The target is the putative enoyl-CoA hydratase echA6 from Actinomycetes: MARIALNRPSRLNAVIPQLVRELLEAIEQADRSGARVIVLSGRGRSFSSGYDLKHEVVGSPPDNERTERLSRIQALTTRLRNSPSCVIAQVHGYALGAGAELALAADFVVAAEDAVFGFPEVEAGLSVTGGVSAILPRLIGPARARRMMILGERVDGQQAYEMGLVSHVATAADLPAVVNALAETVRSRPVRAVEGAKRLLEEGTWTDLATALDAEVRFALRAQDSGEALAAQQRFDARSSGSQAEGA

The starting nanobody, numbered sequentially rather than by an antibody scheme: QVQLVESGGGLVQPGGSLRLSCAASGFTLRLYTLGWFRQDPGKEREFVAALDVPGDETAYADSVKGRFTISRDNAKNTLYLQMNNPKPEDTAVYYCARFRAFGGPLDIEDVAYWGQGTQVTVSS

However plausible, the structures and binding effects described here were all computed, not measured.

The first variant combined L31Y, G55N and D107R. Binder L31, in CDR1, had rested against target R154, V155 and D156, with a backbone hydrogen bond to R154. G55 in CDR2 had grazed target D114, and D107 in CDR3 had formed a salt bridge with target K54. With these changes, the binder was expected to bind far less tightly, so the starting design remained the current lead. No reliable pose emerged. Tyrosine may have crowded the leucine's site, or arginine repelled K54, but no single change could be blamed.

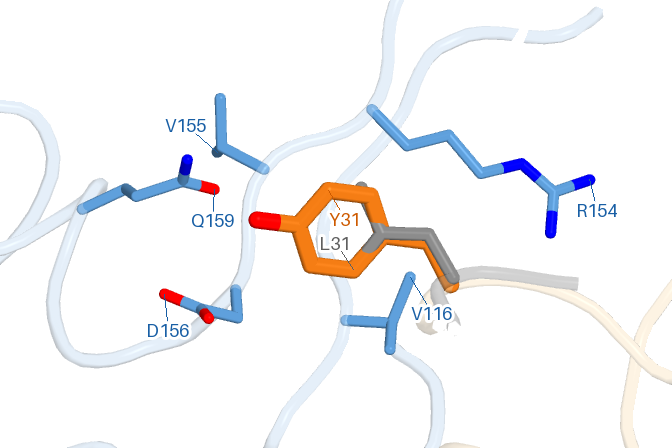
L31Y laid onto the earlier pose near target V116, R154, V155 and D156, with the old side chain gray, the new one orange and target residues blue. Throughout, dashed lines are the polar contacts of just the one model drawn; a bond that most other predictions lack is treated as absent in the text.

D107S alone removed the charge that had paired with target K54. The predicted effect was roughly affinity-neutral, and the change was not kept. Serine made no lasting contact with the target, which suggested that the salt bridge had been worth little, as is common for ion pairs open to water.

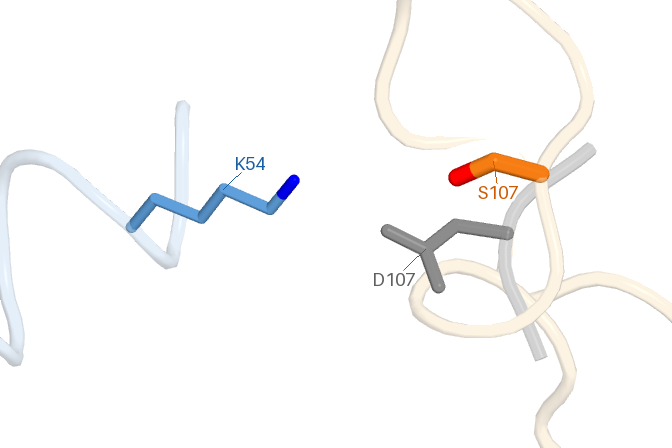
D107S beside target K54.

G103P replaced a CDR3 glycine that had only brushed target L12 and Y94. The modelled grip on the target tightened, and this variant became the current lead. Proline nestled against target L12, S49, Y94 and L96. Binder V53 gained packing against target Y94, and binder P54 against target V116, while the D107 salt bridge disappeared. A compact nonpolar side chain probably covered surface that glycine had left bare.

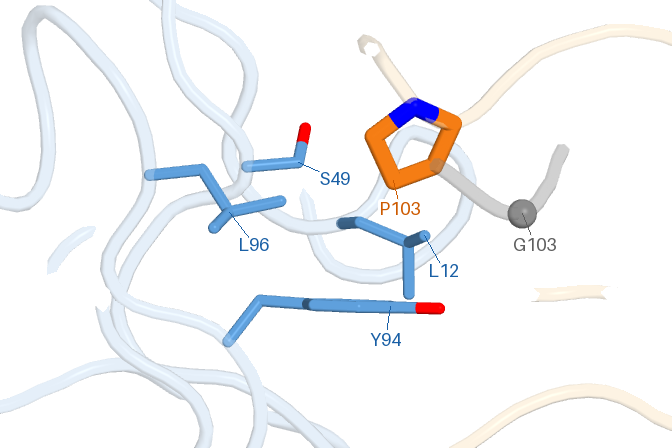
G103P among target L12, S49, Y94 and L96, with the old binder laid onto the new pose.

Y32S shortened a CDR1 tyrosine that had lain against target R154 and hydrogen-bonded to the backbone of G152. The change was predicted to make the binder less potent at binding, and it was dropped. The variant could not be placed with confidence, but serine presumably lacked both the reach for that hydrogen bond and a broad face to set against the arginine.

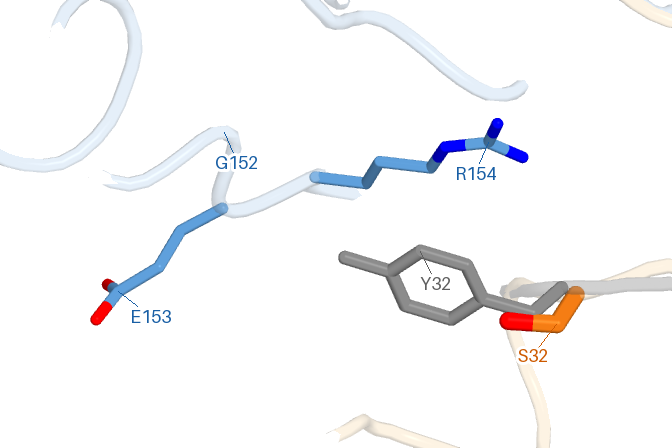
Y32S near target G152, E153 and R154.

A112Y enlarged a CDR3 alanine in glancing contact with target E123. With it, the binder was expected to bind about as tightly as the current lead, so alanine stayed. Tyrosine leaned on E123 and hydrogen-bonded to its backbone, but binder P54 lost its packing against target V116. The gain and the loss may have cancelled.

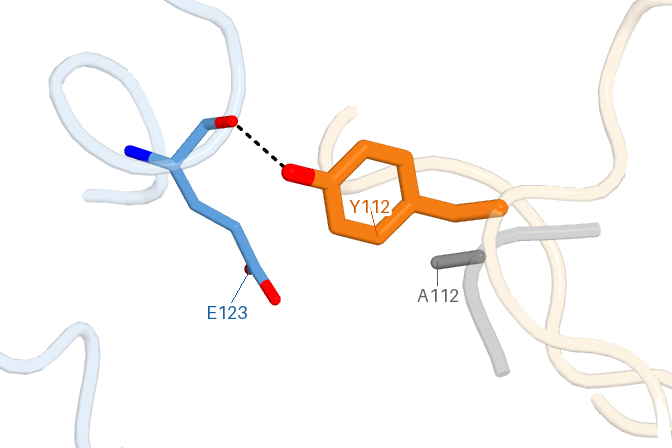
A112Y beside target E123.

Y32E put an acid in place of the tyrosine that had engaged target G152 and R154. The change was computed to be affinity-reducing and was set aside. Glutamate still lay against R154 and now formed a salt bridge with it, and binder D110 paired with target K54. However, the hydrogen bond to G152 was gone, as was the packing of binder P54 against target V116. Taken with Y32S, this suggested that the tyrosine's ring and hydroxyl offered more than a complementary charge could.

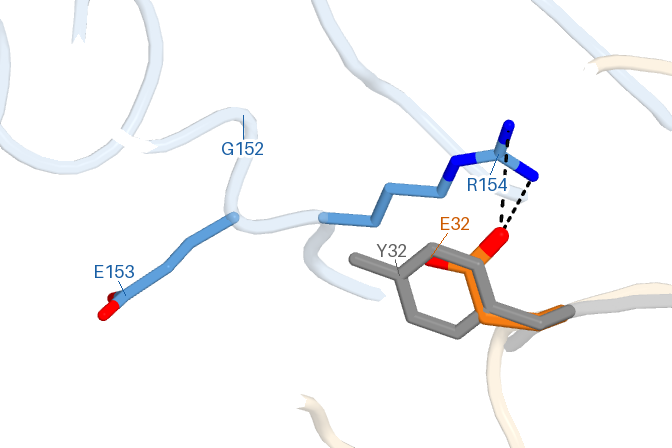
Y32E near target G152, E153 and R154.

L31G, Y32G and R100K came together. Binder L31 and Y32 had covered the target loop at G152 and R154 to D156, while R100 in CDR3 had just reached target L53. The predicted grip loosened greatly, and the current lead stood. There was no dependable pose to inspect. Stripping neighbouring side chains from CDR1 probably removed packing and made the loop floppier, although a contribution from R100K could not be excluded.

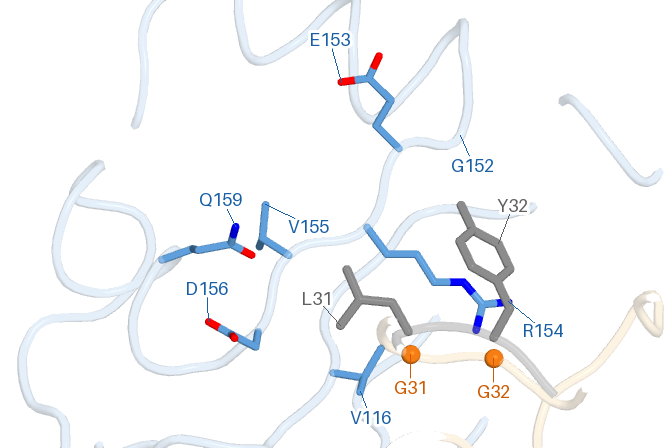
L31G and Y32G laid onto the earlier pose, near target V116, G152 to D156, and Q159.

R30V replaced the CDR1 arginine that had formed a salt bridge with target D156. In the prediction, it rendered the binder far less potent at binding, and arginine was retained. No convincing complex formed. Short, neutral valine could not replace the ion pair, which may have helped to position CDR1. Set beside D107S, the result suggested that salt bridges in one interface could differ greatly in value.

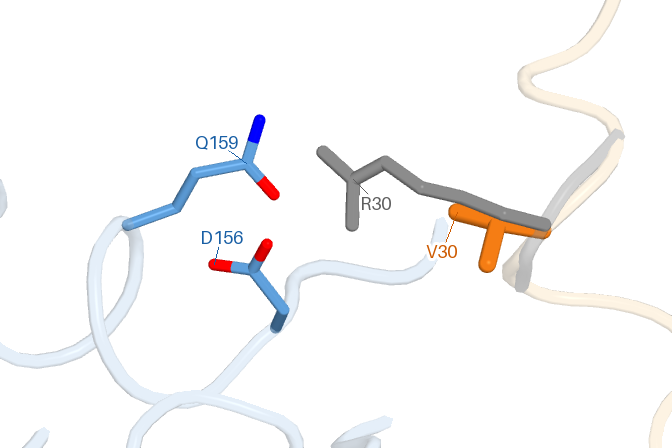
R30V laid onto the earlier pose near target D156 and Q159.

D52H changed a CDR2 aspartate that had made a salt bridge with target R45 and a hydrogen bond to Y94. With histidine there, the binder was expected to bind about as tightly, and the change was not adopted. Histidine only skimmed R45, and binder V53 lost its packing against target Y94. The contacts did not explain why these losses cost so little.

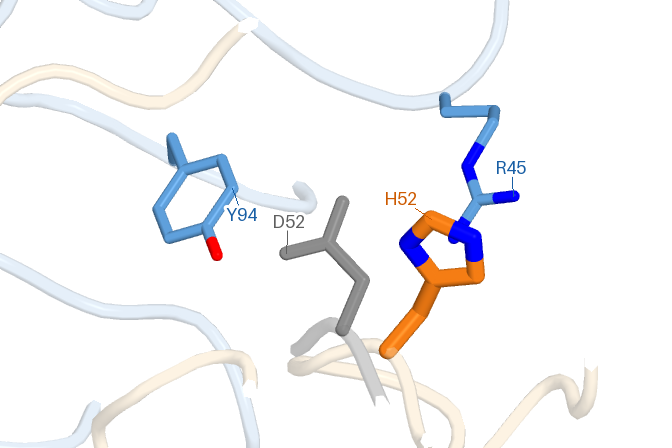
D52H near target R45 and Y94.

G55L added a side chain at a CDR2 position that had no persistent target contact in the current lead. The prediction was strongly affinity-enhancing, and the variant took over as the current lead, carrying G103P with it. Leucine settled against target L12, R45 and Y94, and binder D52 gained packing against Y94. Meanwhile D52 lost its salt bridge to R45, and binder T33 and V53 lost their hydrogen bonds to Y94. Burying nonpolar surface around the target's tyrosine apparently outweighed those polar contacts.

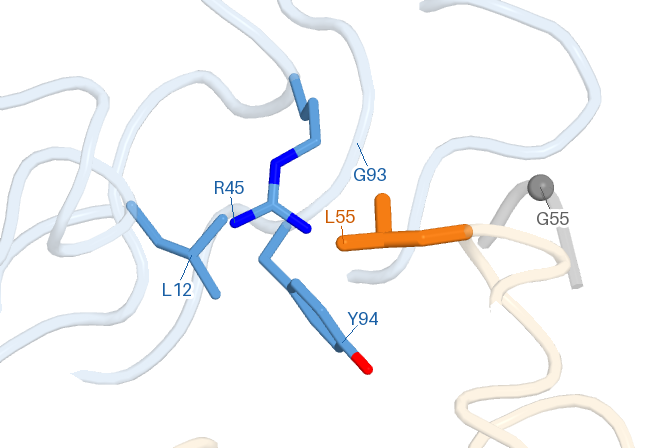
G55L among target L12, R45, G93 and Y94.

The next variant combined L31D, F102Y and P103D. Binder L31 had by now been touching target V116 as well as R154 to D156. F102 had rested on target G50, L53, P120 and A124, and P103 on target L12, S49, Y94 and L96. The computed grip loosened sharply, and none of the changes was kept. The pose was uncertain, but placing carboxylates where nonpolar side chains had packed would probably carry a heavy cost in shedding water. The effect of F102Y could not be separated out.

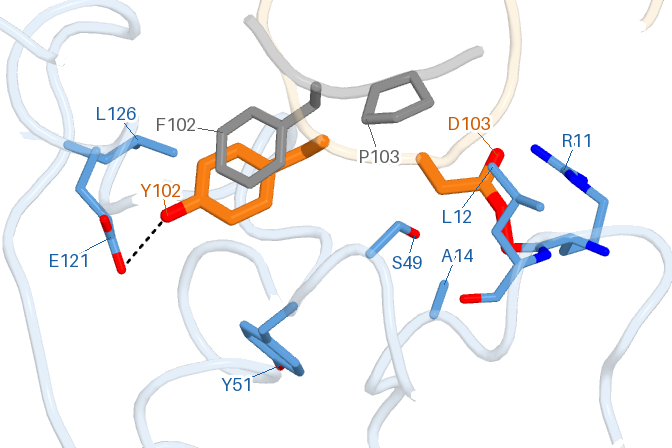
F102Y and P103D near target R11, L12, A14, S49, Y51, E121 and L126.

L31G, E57Q and P103M altered the same leucine and proline, along with a CDR2 glutamate that had lain against target R45 in a salt bridge. Together they were predicted to leave the binder much less potent at binding, so the current lead was unchanged. No trustworthy pose was found. Loss of the leucine was a reasonable suspect, though the neutralised charge or the long, flexible methionine could also have mattered.

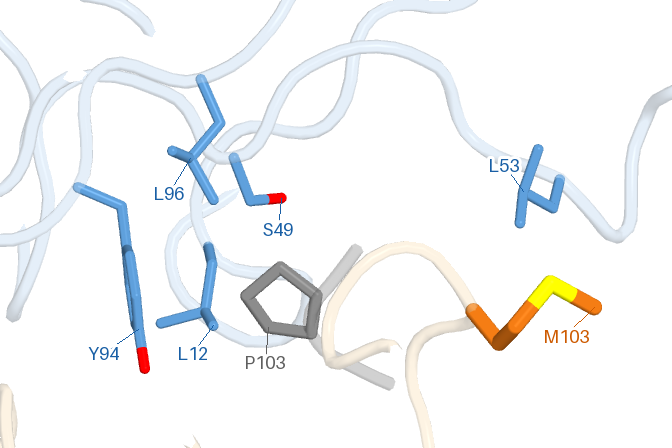
P103M laid onto the earlier pose among target L12, S49, L53, Y94 and L96.

L31N changed only the leucine that had contacted target V116, R154, V155 and D156. With asparagine, the binder was expected to bind far less tightly, and leucine stayed. Asparagine preserved the backbone hydrogen bond and packing with R154 but lost the rest. Elsewhere, binder R100 gained packing against target L53, and binder P103 drew away from target L12. Because asparagine is polar and not much smaller than leucine, the site seemed to depend on a snug hydrophobic fit, consistent with the earlier combinations carrying tyrosine, glycine or aspartate there.

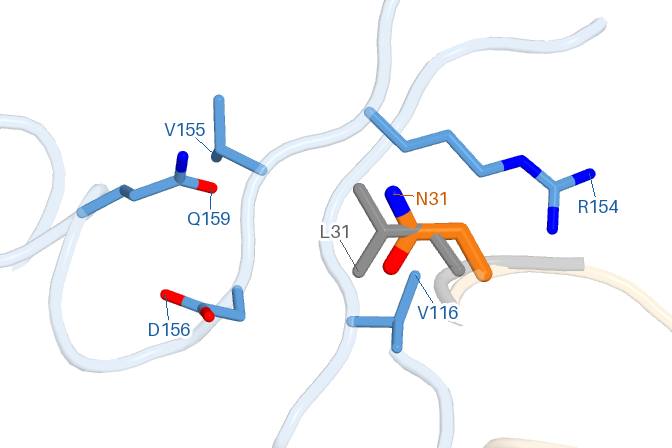
L31N near target V116, R154, V155, D156 and Q159.

P103V exchanged the proline that had sat against target L12, S49, Y94 and L96. It was computed to be about affinity-neutral, and proline was retained. Valine touched target R11 instead, and the CDR3 contacts shifted. Binder R100 met target A124, while binder P105 made a backbone hydrogen bond and D110 a salt bridge to target K54. Binder A101 lost its contacts with target P120, E123 and R154. A compact nonpolar residue therefore seemed sufficient at this position, even without proline's ring.

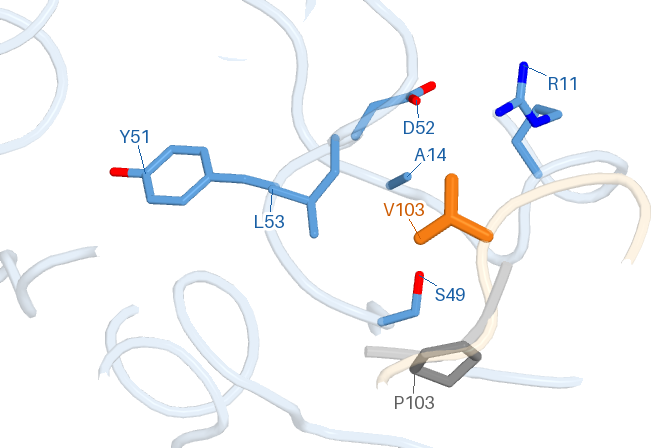
P103V near target R11, A14, S49, Y51, D52 and L53, with the old binder laid onto the new pose.

T33V, R100W and A101N were introduced together. Binder T33 had lightly touched target Y94, R100 had held no stable contact, and A101 had rested on target P120 and E123 with a backbone hydrogen bond to R154. The predicted grip tightened, making this variant the current lead. Valine still only grazed Y94, but tryptophan covered target E123 and A124, and asparagine hydrogen-bonded to target Y94 and R154 while lying against Y94 and L96. Binder P103 gained packing and a backbone hydrogen bond with target R11, and binder D110 paired with target K54. In exchange, binder L55 lost its packing against target L12, and F102 against target G50 and P120. The new CDR3 side chains seemed the likelier source of the gain, but none of the changes was tested alone.

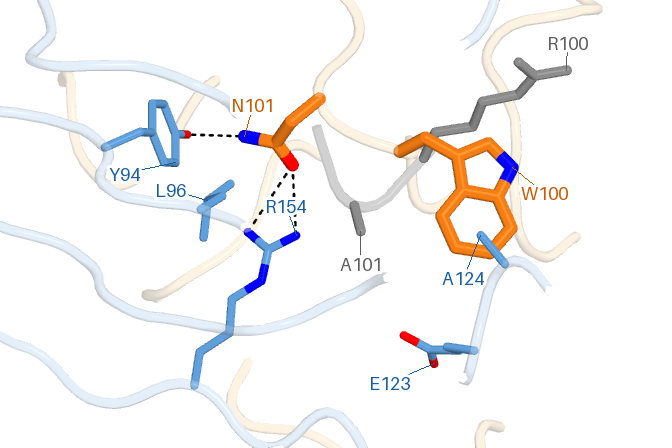
A101N and R100W near target Y94, L96, E123, A124 and R154, with the old binder laid onto the new pose.

The best design overall carried T33V, G55L, R100W, A101N and G103P, and was predicted to bind far better than the start, with a confidently modelled interface: QVQLVESGGGLVQPGGSLRLSCAASGFTLRLYVLGWFRQDPGKEREFVAALDVPLDETAYADSVKGRFTISRDNAKNTLYLQMNNPKPEDTAVYYCARFWNFPGPLDIEDVAYWGQGTQVTVSS

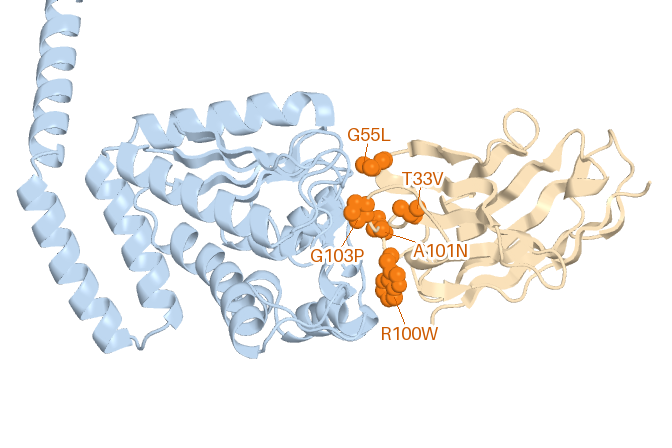
The whole final complex, with the target pale blue, the binder pale orange and the side chains that differ from the start as orange spheres.

For this target, the predictions favored a CDR1 fitted closely to the loop around target R154: arginine at binder position 30 to pair with target D156, leucine at 31 for hydrophobic packing, and tyrosine at 32 to cover R154 and reach the backbone of target G152. They also favored nonpolar side chains in place of glycine near target L12 and Y94, above all leucine at binder position 55, and proline or valine at 103. Binder W100 and N101, reaching target E123 and Y94 respectively, were favored as a set with V33. The aspartates at binder positions 52 and 107 appeared replaceable, and extra bulk at 112 brought no clear benefit. The things to avoid, by these predictions, were removing the charge at 30, making 31 polar, giving up the aromatic side chain at 32 even for a new salt bridge, and, less certainly, putting an acid or a long side chain at 103.